# Redesigning a minibinder for ribosomal protein bS6

The target was small ribosomal subunit protein bS6 from an Anaerolineae bacterium.

Target sequence: MNEYELVFIIQPNADEARQAAVKERVAAYIAANGGEVTNMRDWGMRRLAYPIRKMSSGFYVITRFRLAPNAVAGLQRELRLNEDVLRGLIVRSDEVAAPAQ

Starting binder: MLSSKELKELLALFFALVDMAPETAESKNAEIFKTLKNKAKEALENPKNREETAKAIREIMKKNGIYLIQ

In silico complex, binder last:
Amino acid sequence: MNEYELVFIIQPNADEARQAAVKERVAAYIAANGGEVTNMRDWGMRRLAYPIRKMSSGFYVITRFRLAPNAVAGLQRELRLNEDVLRGLIVRSDEVAAPAQ
Amino acid sequence: MLSSKELKELLALFFALVDMAPETAESKNAEIFKTLKNKAKEALENPKNREETAKAIREIMKKNGIYLIQ
């Protein structure tokens, strides 16, 4: 198991129930593949630096989790297929290198 | 110029990193994100080395377990 961070942006027109559904699908995928969500945190509605699909804001969610590396591509696909997800970034968050700059 | 798909991927990467800059500044991977952002900008601005720079970006992402969703 590796540790990961996921930041994803939910479209601004999704109500609270649809936001929860996206978060639940992320957590369900991770659990179904033997992983564990260690933290999921809402950053809330934020302006985008550049519009996506003509939308100028989105709802940010930050997730930390453990997952087998061979299952990460499936999580990426799950989010890409979700119409409420505008953008996301998964990054390995193990202490591989320290930012000393 | 790269194919239309490849250029869209570079733009998406650059803006994903710009949009997430506040979050990435506090990440353990902040230096890697900064490097990726700079290389994506370089690739978008410099047609001559765009393909080579795009390849370097993909290698950095693969090495560090970074996956873009769009």
């Amino acid at each position: 198991m590796n540790e990961y961070e996921l930041v994803f942006i939910i479209q601004p027109n999704a109500d609270e129930a649809r936001q929860a559904a996206v978060k639940e699908r992320v957590a369900a995928y991770i659990a179904a593949n033997g992983g564990e969500v260690t933290n999921m945190r809402d950053w809330g509605m934020r302006r985008l630096a550049y519009p996506i699909r003509k939308m100028s804001s989105g709802f940010y969610v930050i997730t930390r989790f453990r997952l087998a590396p061979n299952a990460v591509a499936g999580l990426q696909r799950e989010l890409r297929l979700n119409e409420d997800v505008l953008r996301g970034l998964i990054v390995r968050s193990d202490e591989v290198a320290a930012p000393a700059q | 110029m790269l194919s239309s798909k490849e250029l869209k991927e570079l733009l998406a990467l650059f803006f994903a990193l710009v949009d997430m800059a506040p979050e990435t500044a506090e990440s353990k991977n902040a230096e890697i994100f900064k490097t990726l952002k700079n290389k994506a900008k370089e690739a978008l601005e410099n047609p001559k080395n765009r393909e080579e720079t795009a390849k370097a970006i993909r290698e950095i992402m693969k090495k560090n377990g970074i996956y873009l969703i769009q």

Every structure and every effect on binding described here came from computation, not experiment.

## 1. L17R/K28E/E31V/Y67H

The first mutant changed Leu17, Lys28, Glu31 and Tyr67 of the starting binder, which could not be placed reliably on the target. The predicted verdict was an impaired binder. Its placement was also uncertain, so no contact explained the loss.

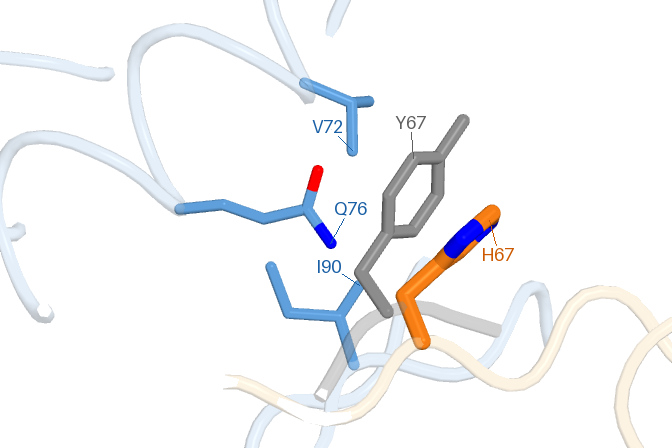
Y67H near target Val72, Gln76 and Ile90, with the old side chain gray, the new one orange and target residues blue. In every panel, a dashed line is a polar contact in that particular model; only those that persist from model to model count as bonds in the text.

## 2. S27D/N29E

Two binder loop residues, Ser27 and Asn29, both without established partners, became acidic. Assessed against the target, this variant showed a predicted loss in affinity. It still lacked a dependable binding mode, and the starting design remained the baseline.

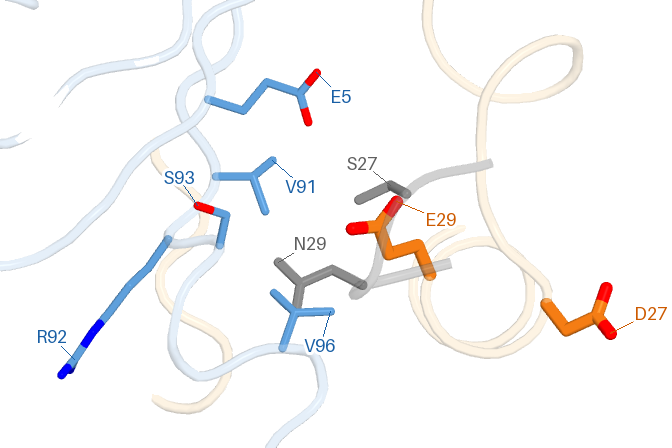
N29E and S27D with target Glu5, Val91, Arg92 and Ser93.

## 3. L13S/I69V

Neither Leu13, in the binder's first helix, nor Ile69, in its strand, had known contacts. With L13S/I69V introduced, predicted affinity rose, and this mutant became the baseline.

A defined complex appeared. Ser13 hydrogen-bonded to target Arg87, while Val69 paired its backbone with target Gly88 and lay against Gln76, Leu79 and Arg80. Smaller side chains may have let helix and strand settle, although their contributions could not be separated.

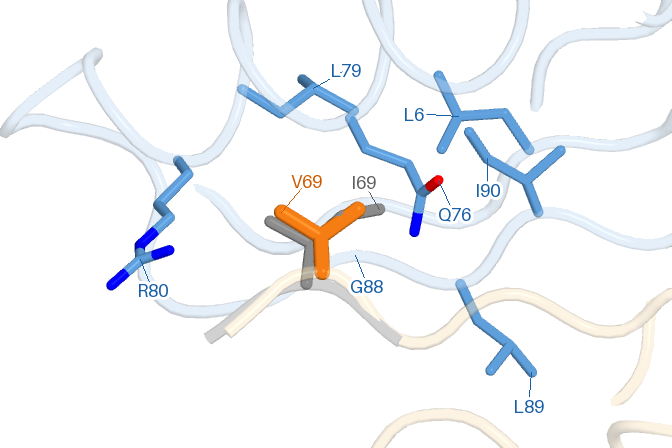
I69V among target Gln76, Leu79, Arg80 and Gly88.

## 4. F15V/E23K

In the first helix, binder Phe15 touched target Ala49 and Tyr50, while Glu23 had no lasting partner. F15V/E23K was predicted to be an equivalent binder and was not retained. Val15 kept only target Tyr50, and Lys23 reached Trp43, perhaps offsetting the loss.

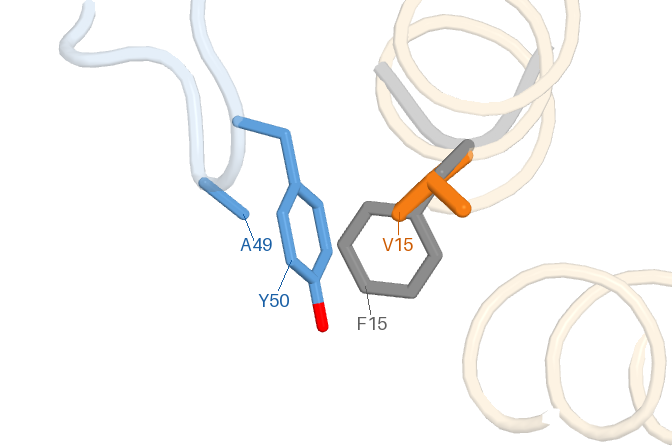
F15V beside target Ala49 and Tyr50.

## 5. F15M/A16L/M20I

Along with Phe15, this mutant changed binder Ala16, whose backbone bonded to target Tyr60, and Met20, which rested on target Trp43, Arg46 and Tyr60. The calculation showed essentially no change in affinity, and the baseline stood.

The binder shifted: Met15 disengaged, Leu16 met target Tyr60, and Ile20 met Val7 and Trp43. One set of contacts had apparently been traded for another.

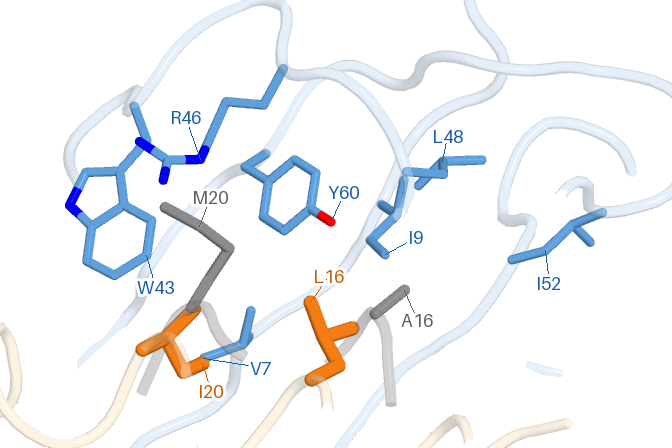
A16L and M20I near target Val7, Trp43 and Tyr60.

## 6. S13L/K28E/V69I

This mutant reversed both retained changes, removing Ser13 from target Arg87 and enlarging Val69 beside target Gly88. It also flipped the charge of binder Lys28, which touched target Asp94 and Glu95. Predicted affinity fell, and the complex lost definition. The reversions could have sufficed, though Glu28 may also have been repelled by its acidic neighbors.

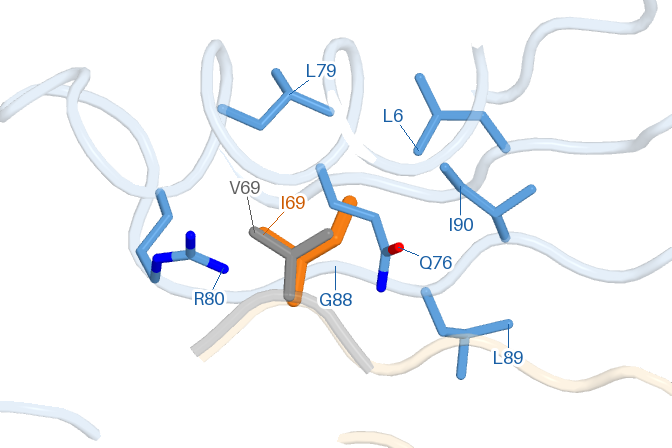
V69I among target Gln76, Leu79, Arg80 and Gly88.

## 7. I32E/L44E/N64S/V69F

Binder Ile32 and Asn64 had no regular partners, Leu44 touched target Tyr50, and Val69 occupied the site beside target Gly88. The computed verdict on I32E/L44E/N64S/V69F was a severely impaired binder, with no reliable placement. Phenylalanine may have crowded the strand site, and two glutamates replacing hydrophobic helix residues may have destabilized the binder.

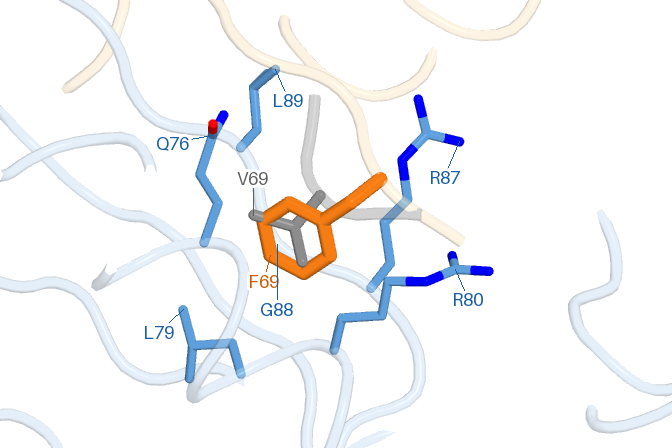
V69F with target Gln76, Leu79, Arg80 and Gly88.

## 8. P22R/K28M/V69Q

Binder Pro22 had no stable contact, Lys28 lay by the target's acidic loop, and Val69 rested against target Leu79. The variant P22R/K28M/V69Q showed a large predicted loss in affinity and could not be positioned with confidence. Glutamine, being longer and more polar than valine, plausibly suited the strand site poorly, but the other changes shared suspicion.

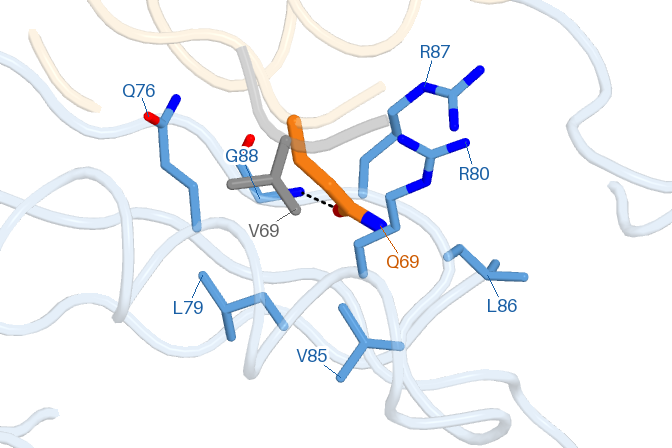
V69Q near target Gln76, Leu79, Arg80 and Gly88.

## 9. P22I/E23K/N29I

Binder Pro22 and Glu23 were free of steady contacts, whereas Asn29 hydrogen-bonded to the backbone of target Arg92. With P22I/E23K/N29I introduced, predicted affinity fell sharply, and no dependable complex remained. E23K had been tolerated in mutant 4, pointing toward the lost proline or the inability of isoleucine's side chain to hydrogen-bond.

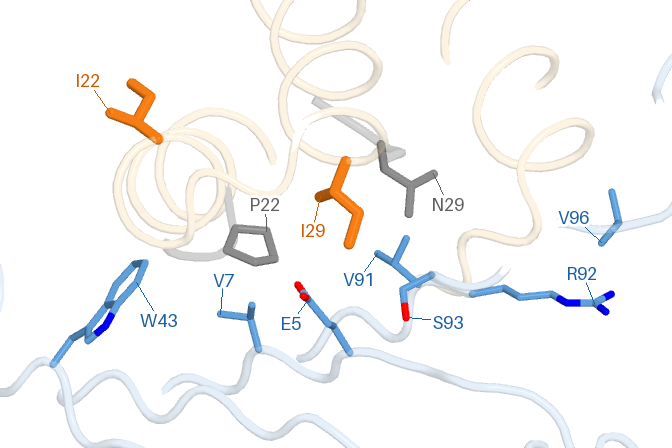
N29I and P22I with target Trp43, Val91 and Arg92.

## 10. A16N/A25F/A56S

Of three binder alanines changed, only Ala16 had a partner, through its backbone bond to target Tyr60. A16N/A25F/A56S was predicted to be a greatly improved binder and became the baseline.

Asn16 kept that bond, touched target Leu48, and added hydrogen bonds to the backbone of Ala49 and Tyr50. Phe25 covered Glu5, Val7, Leu89 and Val91 on the target's sheet, while Ser56 made no lasting contact. An amide satisfying a loop backbone and a ring covering hydrophobic surface both offered plausible gains.

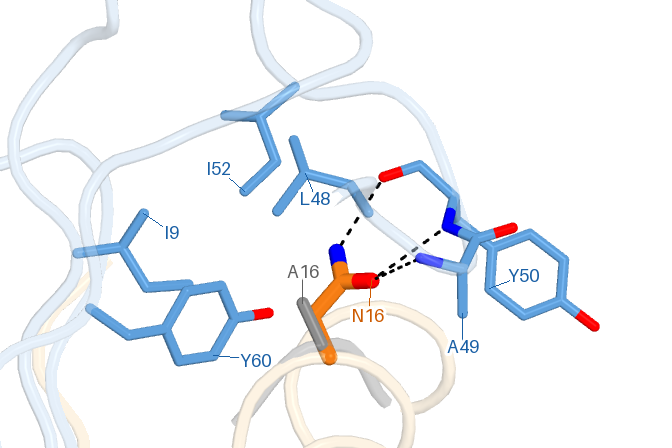
A16N beside target Leu48, Ala49, Tyr50 and Tyr60.

## 11. K28A/N29L

Binder Lys28 now only grazed target Asp94, Glu95 and Val96, and Asn29 brushed Val91 and Arg92. Changing both gave a large computed loss in affinity and an uncertain placement. Such light contacts hardly explained the result; polar residues here may have supported the loop's shape or its approach to the acidic patch.

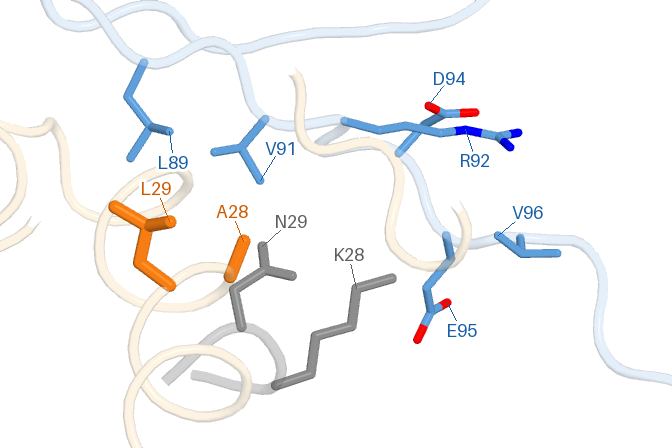
K28A and N29L laid onto the earlier pose, near target Arg92, Asp94 and Glu95.

## 12. L17D/F25T

Binder Leu17 lay on target Val7, Ile9, Arg87, Gly88 and Leu89, and Phe25 covered the adjoining surface. With L17D/F25T introduced, predicted affinity dropped steeply, and the binding mode dissolved. Aspartate would be costly to bury on this hydrophobic patch, and threonine could probably replace little of the ring's coverage.

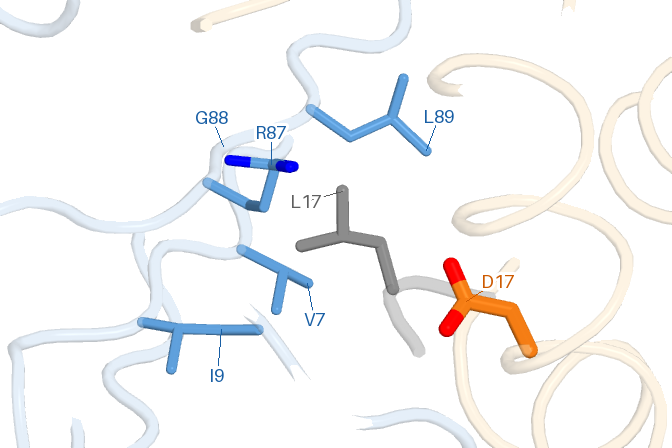
L17D laid onto the earlier pose, against target Val7, Ile9 and Leu89.

## 13. M20V/A21V

Binder Met20 touched target Ala49 and Tyr60 and made a backbone bond to Arg46; Ala21 touched target Val7 and Trp43. The predicted verdict on the double valine mutant was an improved binder, and it became the baseline.

Val20 rested on target Arg46 and Tyr60, and Val21 on Trp43, Tyr60 and Ile62. Redistributing bulk along the helix may have fitted this aromatic surface better, despite the lost bond.

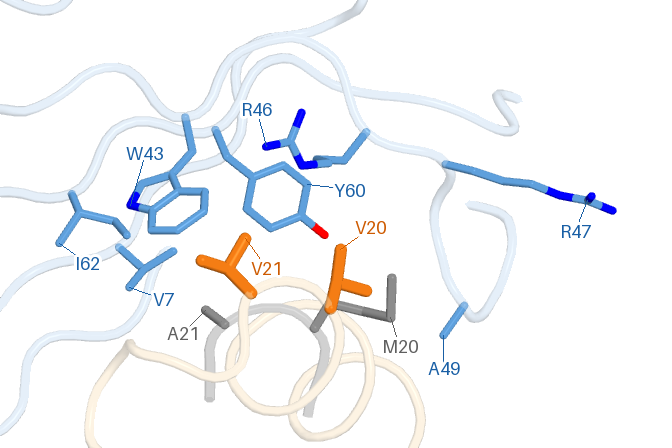
M20V and A21V against target Trp43, Arg46, Tyr60 and Ile62.

## 14. F15Q/F25R/F33W/V69R

Binder Phe15 touched target Tyr50, Phe25 and Phe33 shared target Leu89 and Val91, and Val69 paired with Gly88. This fourfold variant showed a large predicted loss in affinity.

Trp33 preserved its contacts, but Gln15 kept only a faint touch, Arg25 disengaged, and Arg69 lost the backbone pairing. Arginine probably suited neither hydrophobic site, especially with target Arg80 and Arg87 near position 69.

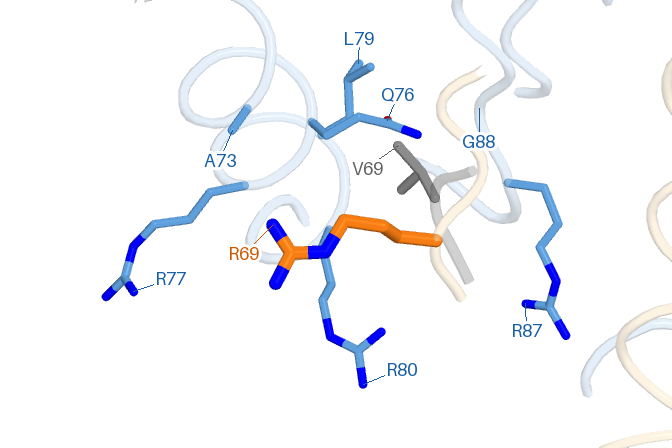
V69R near target Gln76, Arg80, Arg87 and Gly88.

## 15. N16A/L17Y

Binder Asn16 bonded to the target loop at Ala49 and Tyr50, and Leu17 sat on the sheet around target Val7 and Ile9. With N16A/L17Y introduced, predicted affinity fell heavily.

Ala16 lost its hydrogen bonds. Tyr17 touched target Val7, Leu89 and Val91 but left Ile9, Arg87 and Gly88. The missing amide and the bulkier ring may each have loosened the helix.

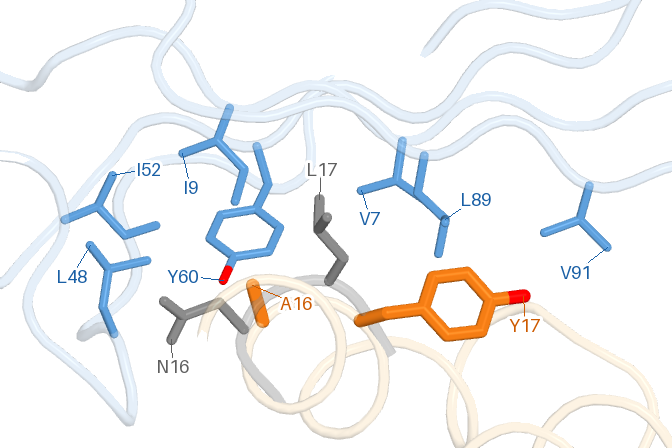
L17Y and N16A with target Val7, Ile9, Tyr60 and Leu89.

## 16. N29K/K37R/G65N

Binder Asn29 skimmed target Val91 and Arg92, Lys37 had no steady partner, and Gly65 paired with the Arg92 backbone. N29K/K37R/G65N was predicted to be an improved binder and was carried forward.

Lys29 formed a salt bridge with target Glu95 and bonded to the Arg92 backbone. Asn65 kept the pairing and also bonded to Glu95, while Arg37 stayed unengaged. Binder Ile60 and Asn64 reached target Ala100 and Ala98, respectively. Complementing the acidic glutamate probably helped secure the target's tail.

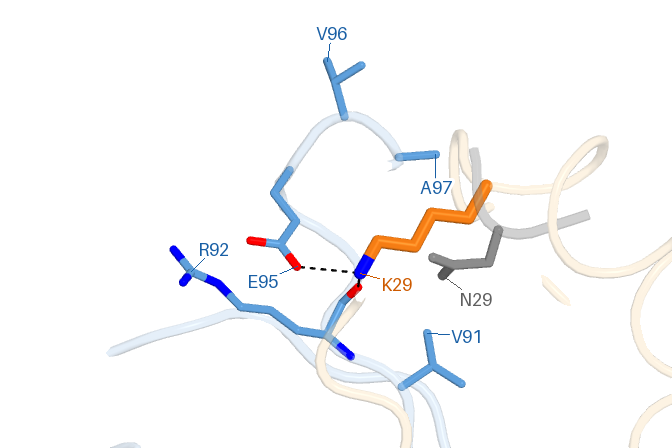
N29K with target Arg92, Glu95 and Ala97.

## 17. A12Y/L68R/Q70I

Binder Ala12 touched target Tyr50, Leu68 grazed target Gln76, Gly88 and Leu89, and Gln70 lay on Arg87. The variant A12Y/L68R/Q70I showed a large computed loss in affinity.

Tyr12 kept target Tyr50, Arg68 made a backbone bond to Gln76, and Ile70 touched Arg80, Val85 and Arg87. However, binder Tyr67 and Val69 both lost target Gln76, and Val69 lost Arg80, suggesting that the new contacts came with a displaced strand.

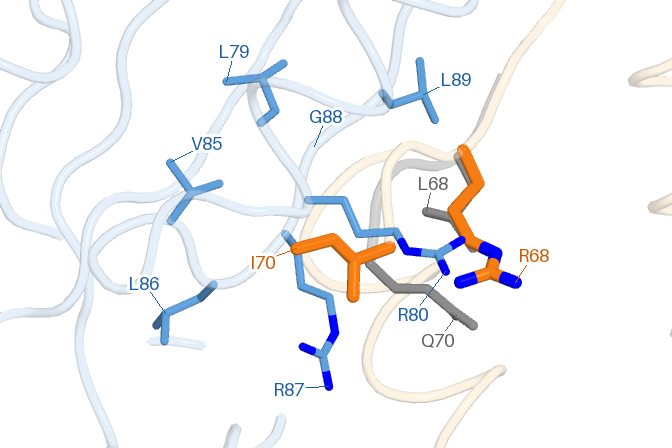
Q70I and L68R near target Arg80, Val85, Arg87 and Leu89.

## 18. V18M/E23K/F33Y/L68F

Binder Val18 and Leu68 lightly touched target Leu89, Glu23 lay on target Trp43, and Phe33 on Val91. With V18M/E23K/F33Y/L68F introduced, predicted affinity rose, giving a new baseline.

Met18, Lys23 and Tyr33 kept their predecessors' contacts, although Lys23 came near the like charge of target Arg46. Phe68 settled against target Arg87 and Leu89. This fuller packing was the likeliest source of the gain, but it was not tested alone.

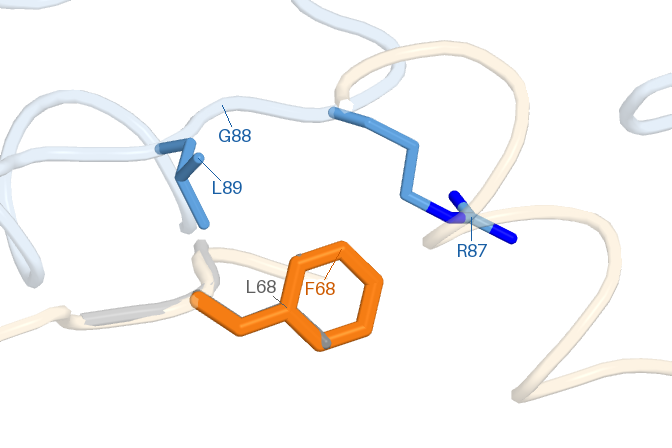
L68F against target Arg87, Gly88 and Leu89.

## The resulting design

Mutant 18 was the best overall, combining the changes from mutants 3, 10, 13, 16 and 18. It had a well-defined modelled interface and was predicted to bind far better than the starting design.

Final binder: MLSSKELKELLASFFNLMDVVPKTFESKKAEIYKTLRNKAKEALENPKNREETAKSIREIMKKNNIYFVQ

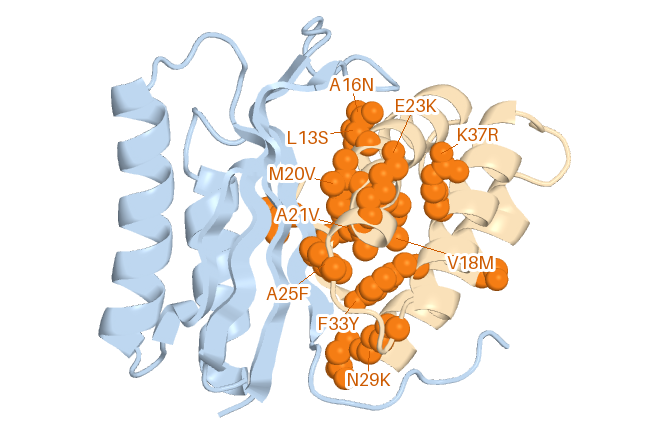
The final complex, with the target pale blue, the binder pale orange and side chains differing from the start as orange spheres.

## What the predictions favored

Because changes always came in groups, these preferences were inferences. The predictions favored hydrophobic coverage of target Val7, Ile9, Leu89 and Val91, supplied by binder Leu17 and Phe25 with support from aromatic residues at 33 and 68. Compact Val20 suited target Trp43 and Tyr60. The binder's strand paired with the target backbone through Tyr67 and Val69, and only valine at 69 appeared in improved mutants.

Around this core, the predictions favored well-placed polar groups on the binder: Ser13 for target Arg87, Asn16 for the Ala49 and Tyr50 backbone, and Lys29 and Asn65 for Glu95 and the Arg92 backbone.

The binder changes to avoid, judging by the predicted losses, were charge or extra bulk at 17, polar residues at 25, anything larger than valine at 69, removal of Lys28, and acidic or hydrophobic residues at 29.